Side-chain swaps in a minibinder for a bacterial polymer-forming cytoskeletal protein

The starting design was an 81-residue minibinder that sat against the strands of a bacterial polymer-forming cytoskeletal protein, using a loop, its first helix and its fourth strand. All structures and binding effects described here were computed with a model, not measured.

Target sequence, possibly a single domain of the protein: MNKPQLKEEVKAFLGEGTEFNGLLSFEGTVRIDGKFEGEVVSKDTLILGESAVMNAEVSVGIIIVRGKIAGNIVASKKIEIRSEGEVIGNIKTPLLFIEEGAILDGKCEMIKKDKKVTVLPTKDNSGSEPKMTSAVAS

Starting binder: SNFSFFNGEYPDLSKLNEFIKEIMERREEILGETEEFEEDGVIIRYRLSYDEEEEEYILEIKFFDENGEPFLYLRYPIKLQ

The two are predicted to dock like this:
């Protein structure tokens, strides 16, 4: 009851007490509350809970930082550093949100060169494509 | 498989370290083989290999949903010494 209020569909959860060293790649939303070292790659959302401690190179769509991370972060859509979050290292993103109290110790590069990113089509499906919601679906 | 990644409604990888330990205990038996098991509609497929240049084992774990779509991939380099 307490924690399931995260955004919809957390696809996997690395709970407090977990230790991982290596590469993690995923689709959907993943939440980490444990210790992680290595690399994270996704087009979607990574959530670091308050107890998370990461030493990692991160390339995701969105990252929400409530714990501690050291390393380089590239987020193609957004980096959010909540008030309890701590980031040490360099970040690159088109959108940066920092709550009062958050710690960012490093360089920030805003990605503004060219944002005309072509959305990759869904694979070999015929019929209606739900993602066509950009007003046009109507 | 004697191992479960599920502790409720969705994969909880809190037991990942235990899984890795079990795999390494059987490493001579499974080296180079791809094994899989299914739990709660999710197929977990893994393979242990050895990287001669880096002198380390590589454990790869891939999770597939009920539609056969991959949604989680883990690559874990393991040195014994």
């Amino acid at each position: 009851m307490n924690k399931p209020q995260l955004k919809e569909e957390v696809k996997a959860f690395l709970g407090e007490g977990t230790e991982f060293n290596g590469l993690l790649s995923f689709e959907g939303t993943v939440r980490i509350d444990g210790k992680f070292e290595g690399e994270v790659v996704s087009k979607d959302t990574l959530i670091l809970g308050e107890s998370a401690v990461m030493n990692a190179e991160v390339s995701v769509g969105i990252i929400i930082v409530r714990g501690k991370i050291a390393g380089n972060i590239v987020a193609s859509k957004k980096i959010e550093i909540r008030s309890e979050g701590e980031v040490i290292g360099n970040i690159k993103t088109p959108l940066l949100f920092i709550e009062e109290g958050a710690i960012l110790d490093g360089k920030c590069e805003m990605i503004k060169k060219d944002k005309k990113v072509t959305v990759l089509p869904t694979k070999d499906n015929s019929g209606s494509e739900p993602k066509m919601t950009s007003a046009v679906a109507s | 498989s004697n191992f479960s990644f599920f502790n409720g409604e969705y994969p909880d990888l809190s037991k990942l370290n235990e899984f890795i330990k079990e795999i390494m205990e059987r490493r001579e038996e499974i080296l180079g083989e791809t094994e899989e098991f299914e739990e709660d509609g999710v197929i977990i497929r893994y393979r242990l290999s050895y990287d001669e240049e880096e002198e380390e084992y590589i454990l790869e774990i891939k999770f597939f949903d009920e539609n056969g779509e991959p949604f989680l991939y883990l690559r874990y380099p393991i040195k014994l010494q």

Along the binder's fourth strand, Phe71, Tyr73 and Arg75 formed backbone hydrogen bonds with target Glu27, Ser25 and Leu23, respectively. In the binder's loop, Pro11 and Leu13 paired in the same way with target Phe13. Binder Leu16, Leu74 and Tyr76 gathered around target Phe20. Each variant was built on the best design so far, called the reference, and compared with it.

1. As a result of F71I and Y76F, predicted affinity decreased sharply. In the reference, these fourth-strand residues had rested against the target, Phe71 on Lys11 and Tyr76 on Phe20. The variant could not be placed on the target with confidence, so there were no new contacts to read, and neither swap could be blamed alone.

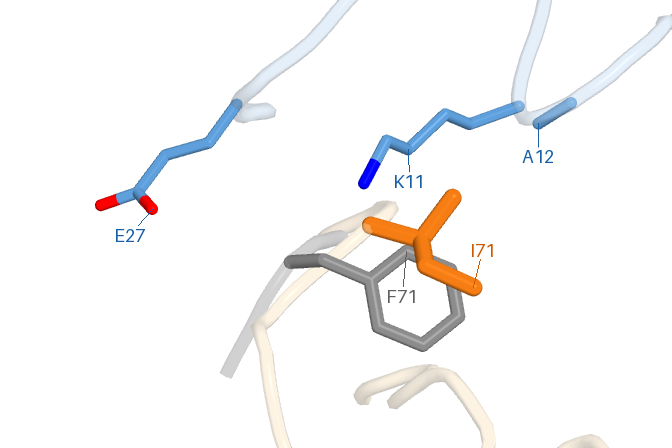
F71I near target Lys11, Ala12 and Glu27, with the old side chain gray, the new one orange and target residues blue. Throughout, dashed lines are the polar contacts of just the one model drawn; the description keeps to bonds found in a majority of the models.

2. Comparing F71L with the reference on predicted binding, the advantage went to the reference by a wide margin. Again no reliable pose emerged. Leucine kept the hydrophobic character of binder Phe71 but lacked its flat ring, which may have been needed against the long side chain of target Lys11.

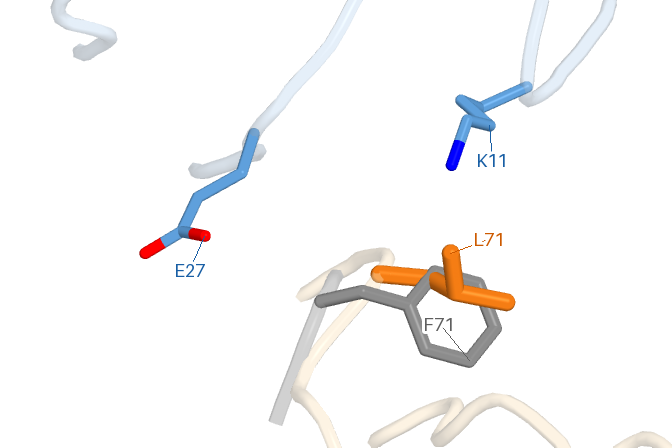
F71L beside target Lys11 and Glu27.

3. In the variant with Y73T and R75Y, the binder's modelled hold on the target was weaker. Both strand positions kept their backbone hydrogen bonds, and Tyr75 lay against target Leu23 as the arginine had. The short Thr73, however, lost the tyrosine's packing against target Leu23 and Ser25, a plausible cause that this paired change did not isolate.

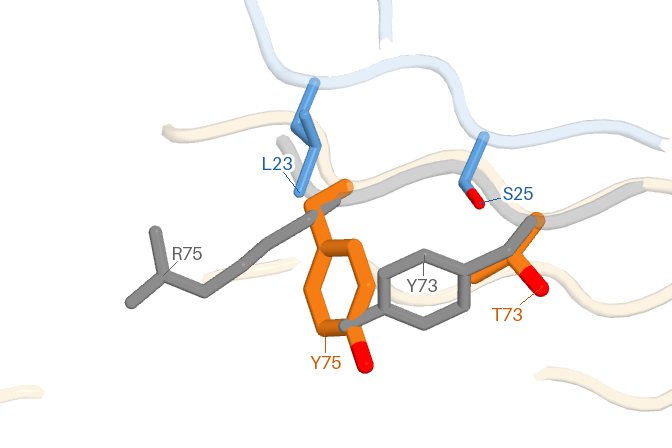
Y73T and R75Y with target Leu23 and Ser25.

4. I23V with Y76L rendered the binder more potent than the reference at binding the target, according to the prediction. Binder position 23, in the first helix, had no lasting target contact before or after. Leu76 met target Phe20 as the tyrosine had, perhaps fitting better for being smaller. Meanwhile, binder Asn17 lost its hydrogen bond to the backbone of target Glu19, and binder Leu72 left target Leu24. The contacts did not explain the gain, and the swaps shared the credit. Both entered the new reference.

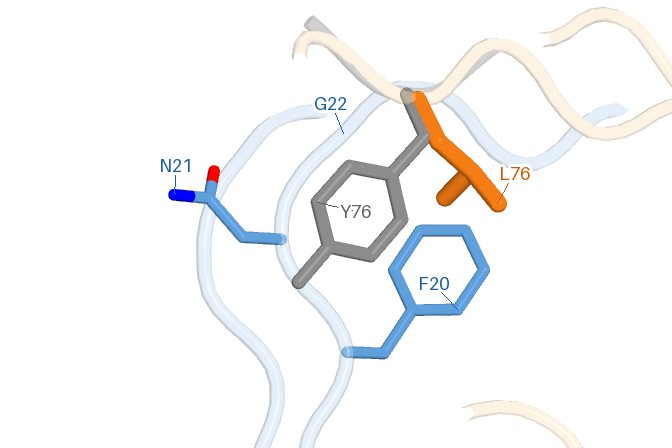
Y76L near target Phe20, Asn21 and Gly22.

5. Introduced together, L74M and L76R gave a computed affinity that was compromised. Met74 preserved the leucine's contacts with target Phe20 and Leu24, and Arg76 still reached Phe20, but binder Leu72 came away from target Ala12. A charged group may have suited this hydrophobic patch poorly, although the more flexible methionine could also have contributed.

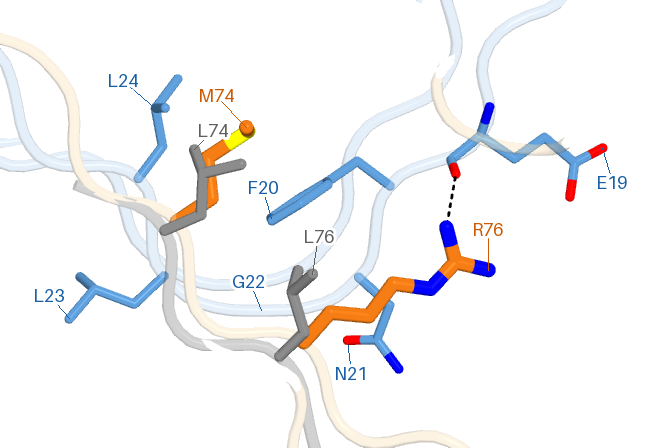
L74M and L76R alongside target residues Glu19 through Leu24.

6. Following F71Y and L72F, the binder was expected to bind much less tightly. Binder Phe71 had leaned on target Lys11 and Leu72 on target Ala12, whereas the variant yielded no trustworthy pose. The added hydroxyl or the bulkier neighbor might have crowded this end of the strand, but their effects could not be separated.

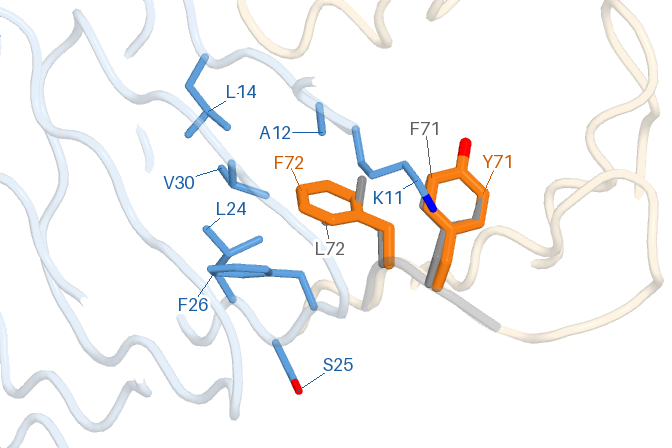
F71Y and L72F, with the variant laid onto the earlier design's pose, near target Lys11, Ala12, Leu14, Leu24, Ser25, Phe26 and Val30.

7. With E69K, predicted affinity increased. Binder Glu69, in the loop leading into the fourth strand, had made no persistent contact with the target. Lys69 formed a salt bridge with target Glu27, so the gain probably came from replacing a like charge with an opposite one. This variant became the reference.

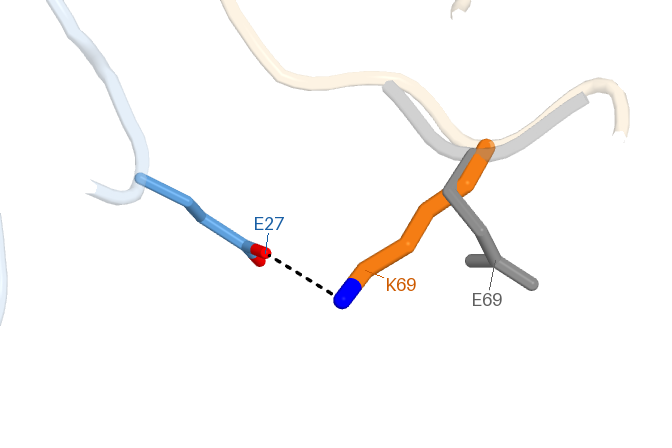
E69K and target Glu27.

8. L76F against the reference, on modelled binding, left the reference far ahead. Phe76 touched target Phe20 just as Leu76 had, so the contacts alone did not account for the drop. Aromatic rings often pair well, but this site may have accommodated a compact, branched side chain more easily than a rigid ring.

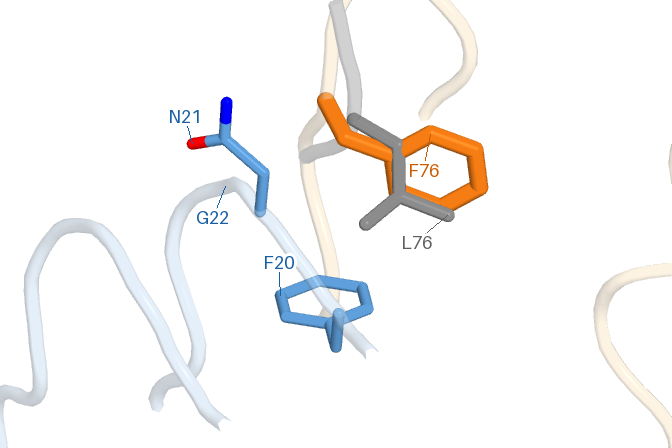
L76F next to target Phe20, Asn21 and Gly22.

9. In the P11V variant, the binder's predicted grip on the target was stronger. Val11 kept this loop position's backbone hydrogen bond with target Phe13, added backbone pairing with target Lys11 and nestled against target Ala12. Proline has no backbone NH to donate, so valine probably let the loop pair more like a strand. The gain came even though binder Tyr10 left target Ala12 and binder Ser14 lost its hydrogen bond to the backbone of target Gly15. The swap was carried into the reference.

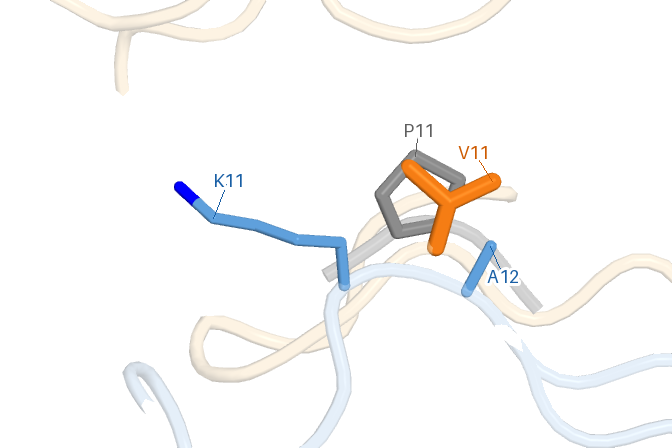
P11V beside target Lys11 and Ala12.

10. L76Q was predicted to make the binder far less potent than the reference. The pose shifted, and instead of meeting target Phe20, Gln76 lay against target Thr18 and hydrogen-bonded to it. Binder Phe71 also lost its packing on target Lys11, as did binder Arg75 on target Leu23. The polar amide seemed a poor substitute for leucine in anchoring the strand.

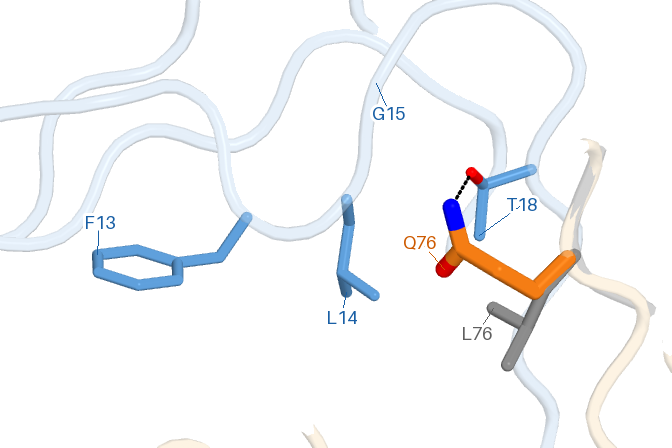
L76Q, with the old binder laid onto the new pose, near target Phe13, Leu14, Gly15 and Thr18.

11. Introduced into the binder's fourth strand, P77Y gave a severely compromised affinity in the model. Pro77 had only grazed target Asn21 and Gly22, while Tyr77 made a backbone hydrogen bond with Asn21 and pressed against Gly22. These added contacts did not explain the loss. Proline's restricted backbone may have helped to shape this part of the strand.

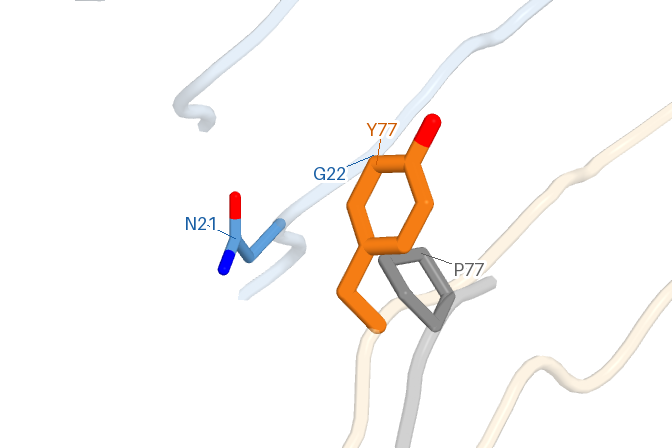
P77Y with target Asn21 and Gly22.

12. Following R75A, the binder was expected to bind about as tightly as the reference, which stayed in place. Ala75 retained both the backbone hydrogen bond and the packing with target Leu23. Arginine's length and charge therefore appeared to add little at this strand position.

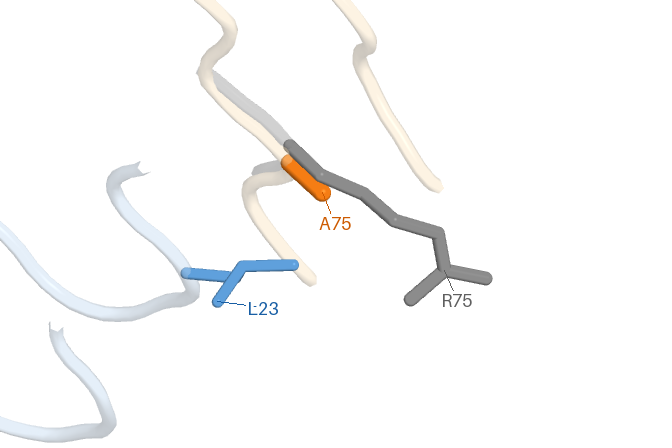
R75A against target Leu23.

13. As a result of F71R, computed affinity fell steeply. Arg71 kept the backbone hydrogen bond with target Glu27 but lost the phenylalanine's contact with target Lys11. It formed no salt bridge with Glu27, and its positive charge may have been unwelcome near the lysine. As with leucine, the missing ring was a likely factor.

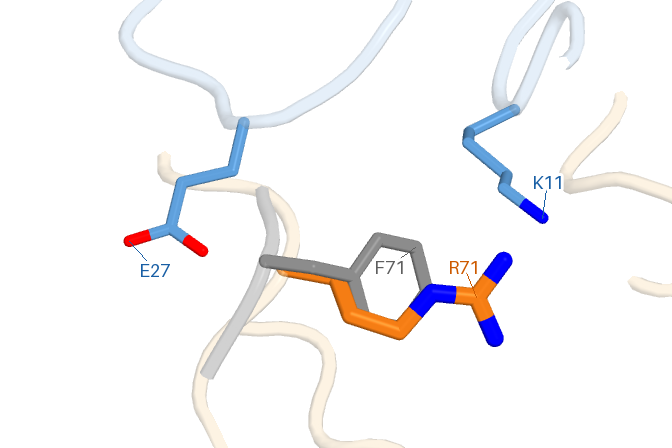
F71R near target Lys11 and Glu27.

14. Between S14E and the reference, predicted binding heavily favored the reference. Binder Ser14, in the loop before the first helix, had hydrogen-bonded through its backbone to target Thr18. The variant had no dependable pose, which left the cause uncertain, though a longer, negatively charged side chain may have been hard to accommodate so close to the target.

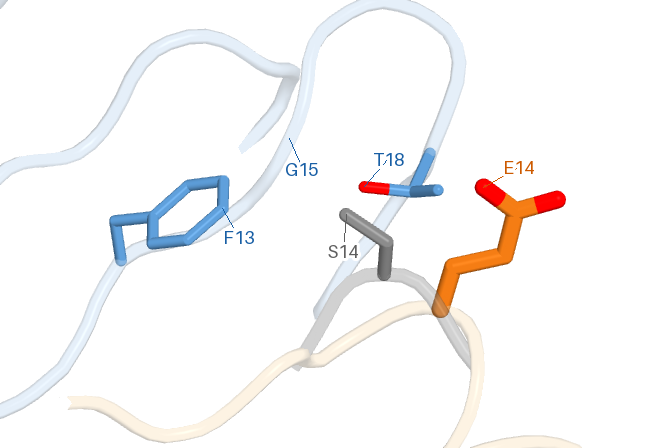
S14E near target Phe13, Gly15 and Thr18.

15. In the variant carrying L16M and E66Q, the modelled hold on the target was weaker. Met16, in the first helix, met target Phe20 as the leucine had, and binder loop position 66 had no stable target contact in either form. Binder Ser14 regained its hydrogen bond to the backbone of target Gly15, while binder Asn17 lost the one to target Glu19, which had returned in the reference. Methionine may have fitted less snugly, but neither swap was tested alone.

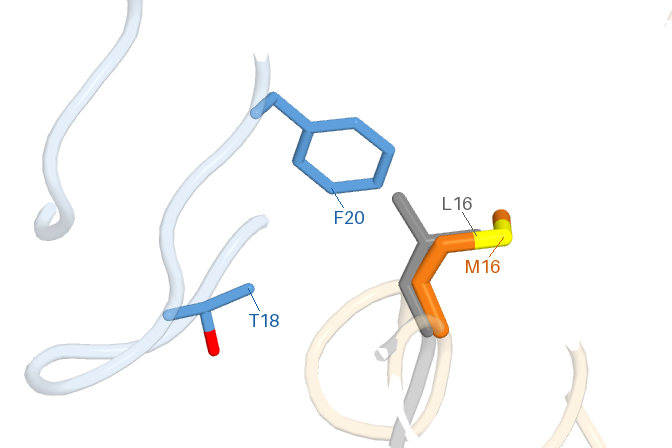
L16M beside target Thr18 and Phe20.

16. R75L left the binder about as potent as the reference in the prediction, and it was not adopted. Like arginine and alanine, Leu75 paired with the backbone of target Leu23 and rested against that residue. This tolerance suggested that Y73T had been the costlier swap in variant 3, although tyrosine at position 75 was not tried alone.

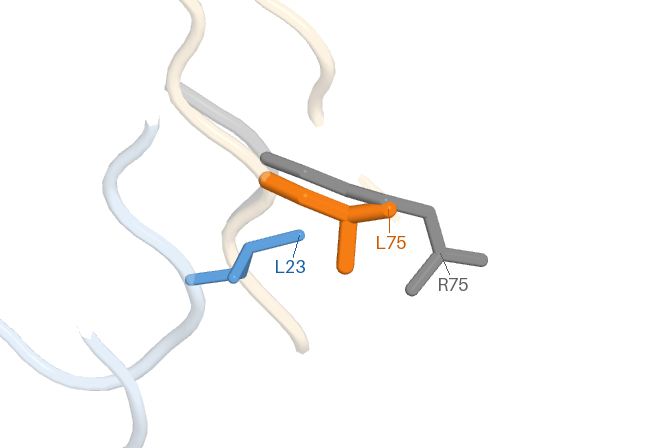
R75L against target Leu23.

17. Introduced into the binder, P77K gave a predicted affinity that was badly compromised. Where the proline had brushed target Asn21 and Gly22, Lys77 made a backbone hydrogen bond with Asn21, while binder Asn17 lost its bond to the backbone of target Glu19. Lysine and tyrosine, despite their different chemistry, both fared poorly here, which pointed to the loss of proline itself.

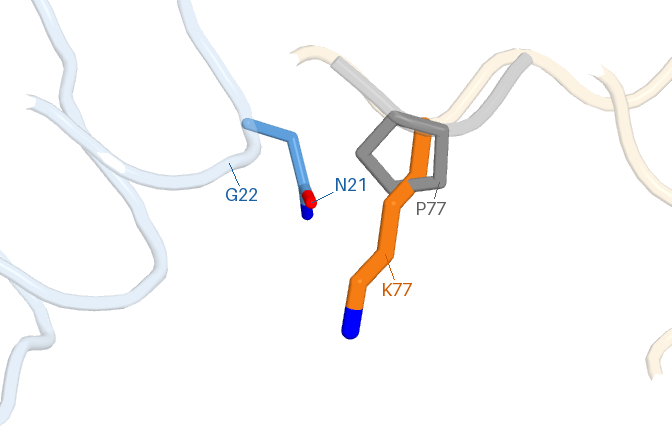
P77K with target Asn21 and Gly22.

The best design overall was variant 9, which combined P11V, I23V, E69K and Y76L. It was predicted to bind far better than the starting design, and its interface was modelled with confidence.

Final binder: SNFSFFNGEYVDLSKLNEFIKEVMERREEILGETEEFEEDGVIIRYRLSYDEEEEEYILEIKFFDENGKPFLYLRLPIKLQ

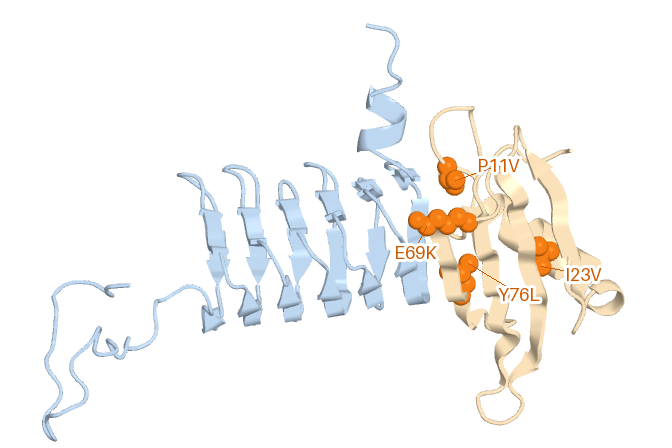
The whole final complex, with the target pale blue, the binder pale orange and the side chains that differ from the start as orange spheres.

For this target, the predictions favored a binder that paired backbone to backbone along two stretches: binder positions 71, 73 and 75 with target Glu27, Ser25 and Leu23, and binder positions 11 and 13 with target Lys11 and Phe13. Valine served better than proline at 11, probably by freeing a backbone NH, and lysine at 69 supplied a partner for target Glu27.

Around target Phe20, the favored side chains were leucines at binder positions 16, 74 and 76. The evidence was firmest at 76, since the others were changed only in paired swaps. Phenylalanine at 71, against target Lys11, was preferred in every comparison. Tyrosine at 73 and leucine at 72 looked worth keeping, again on paired evidence, whereas position 75 accepted arginine, alanine or leucine about equally.

The predictions argued against leucine or arginine at binder position 71, phenylalanine or glutamine at 76, and glutamate in place of Ser14. They also argued against replacing Pro77, even where the replacement offered a new hydrogen bond to the target.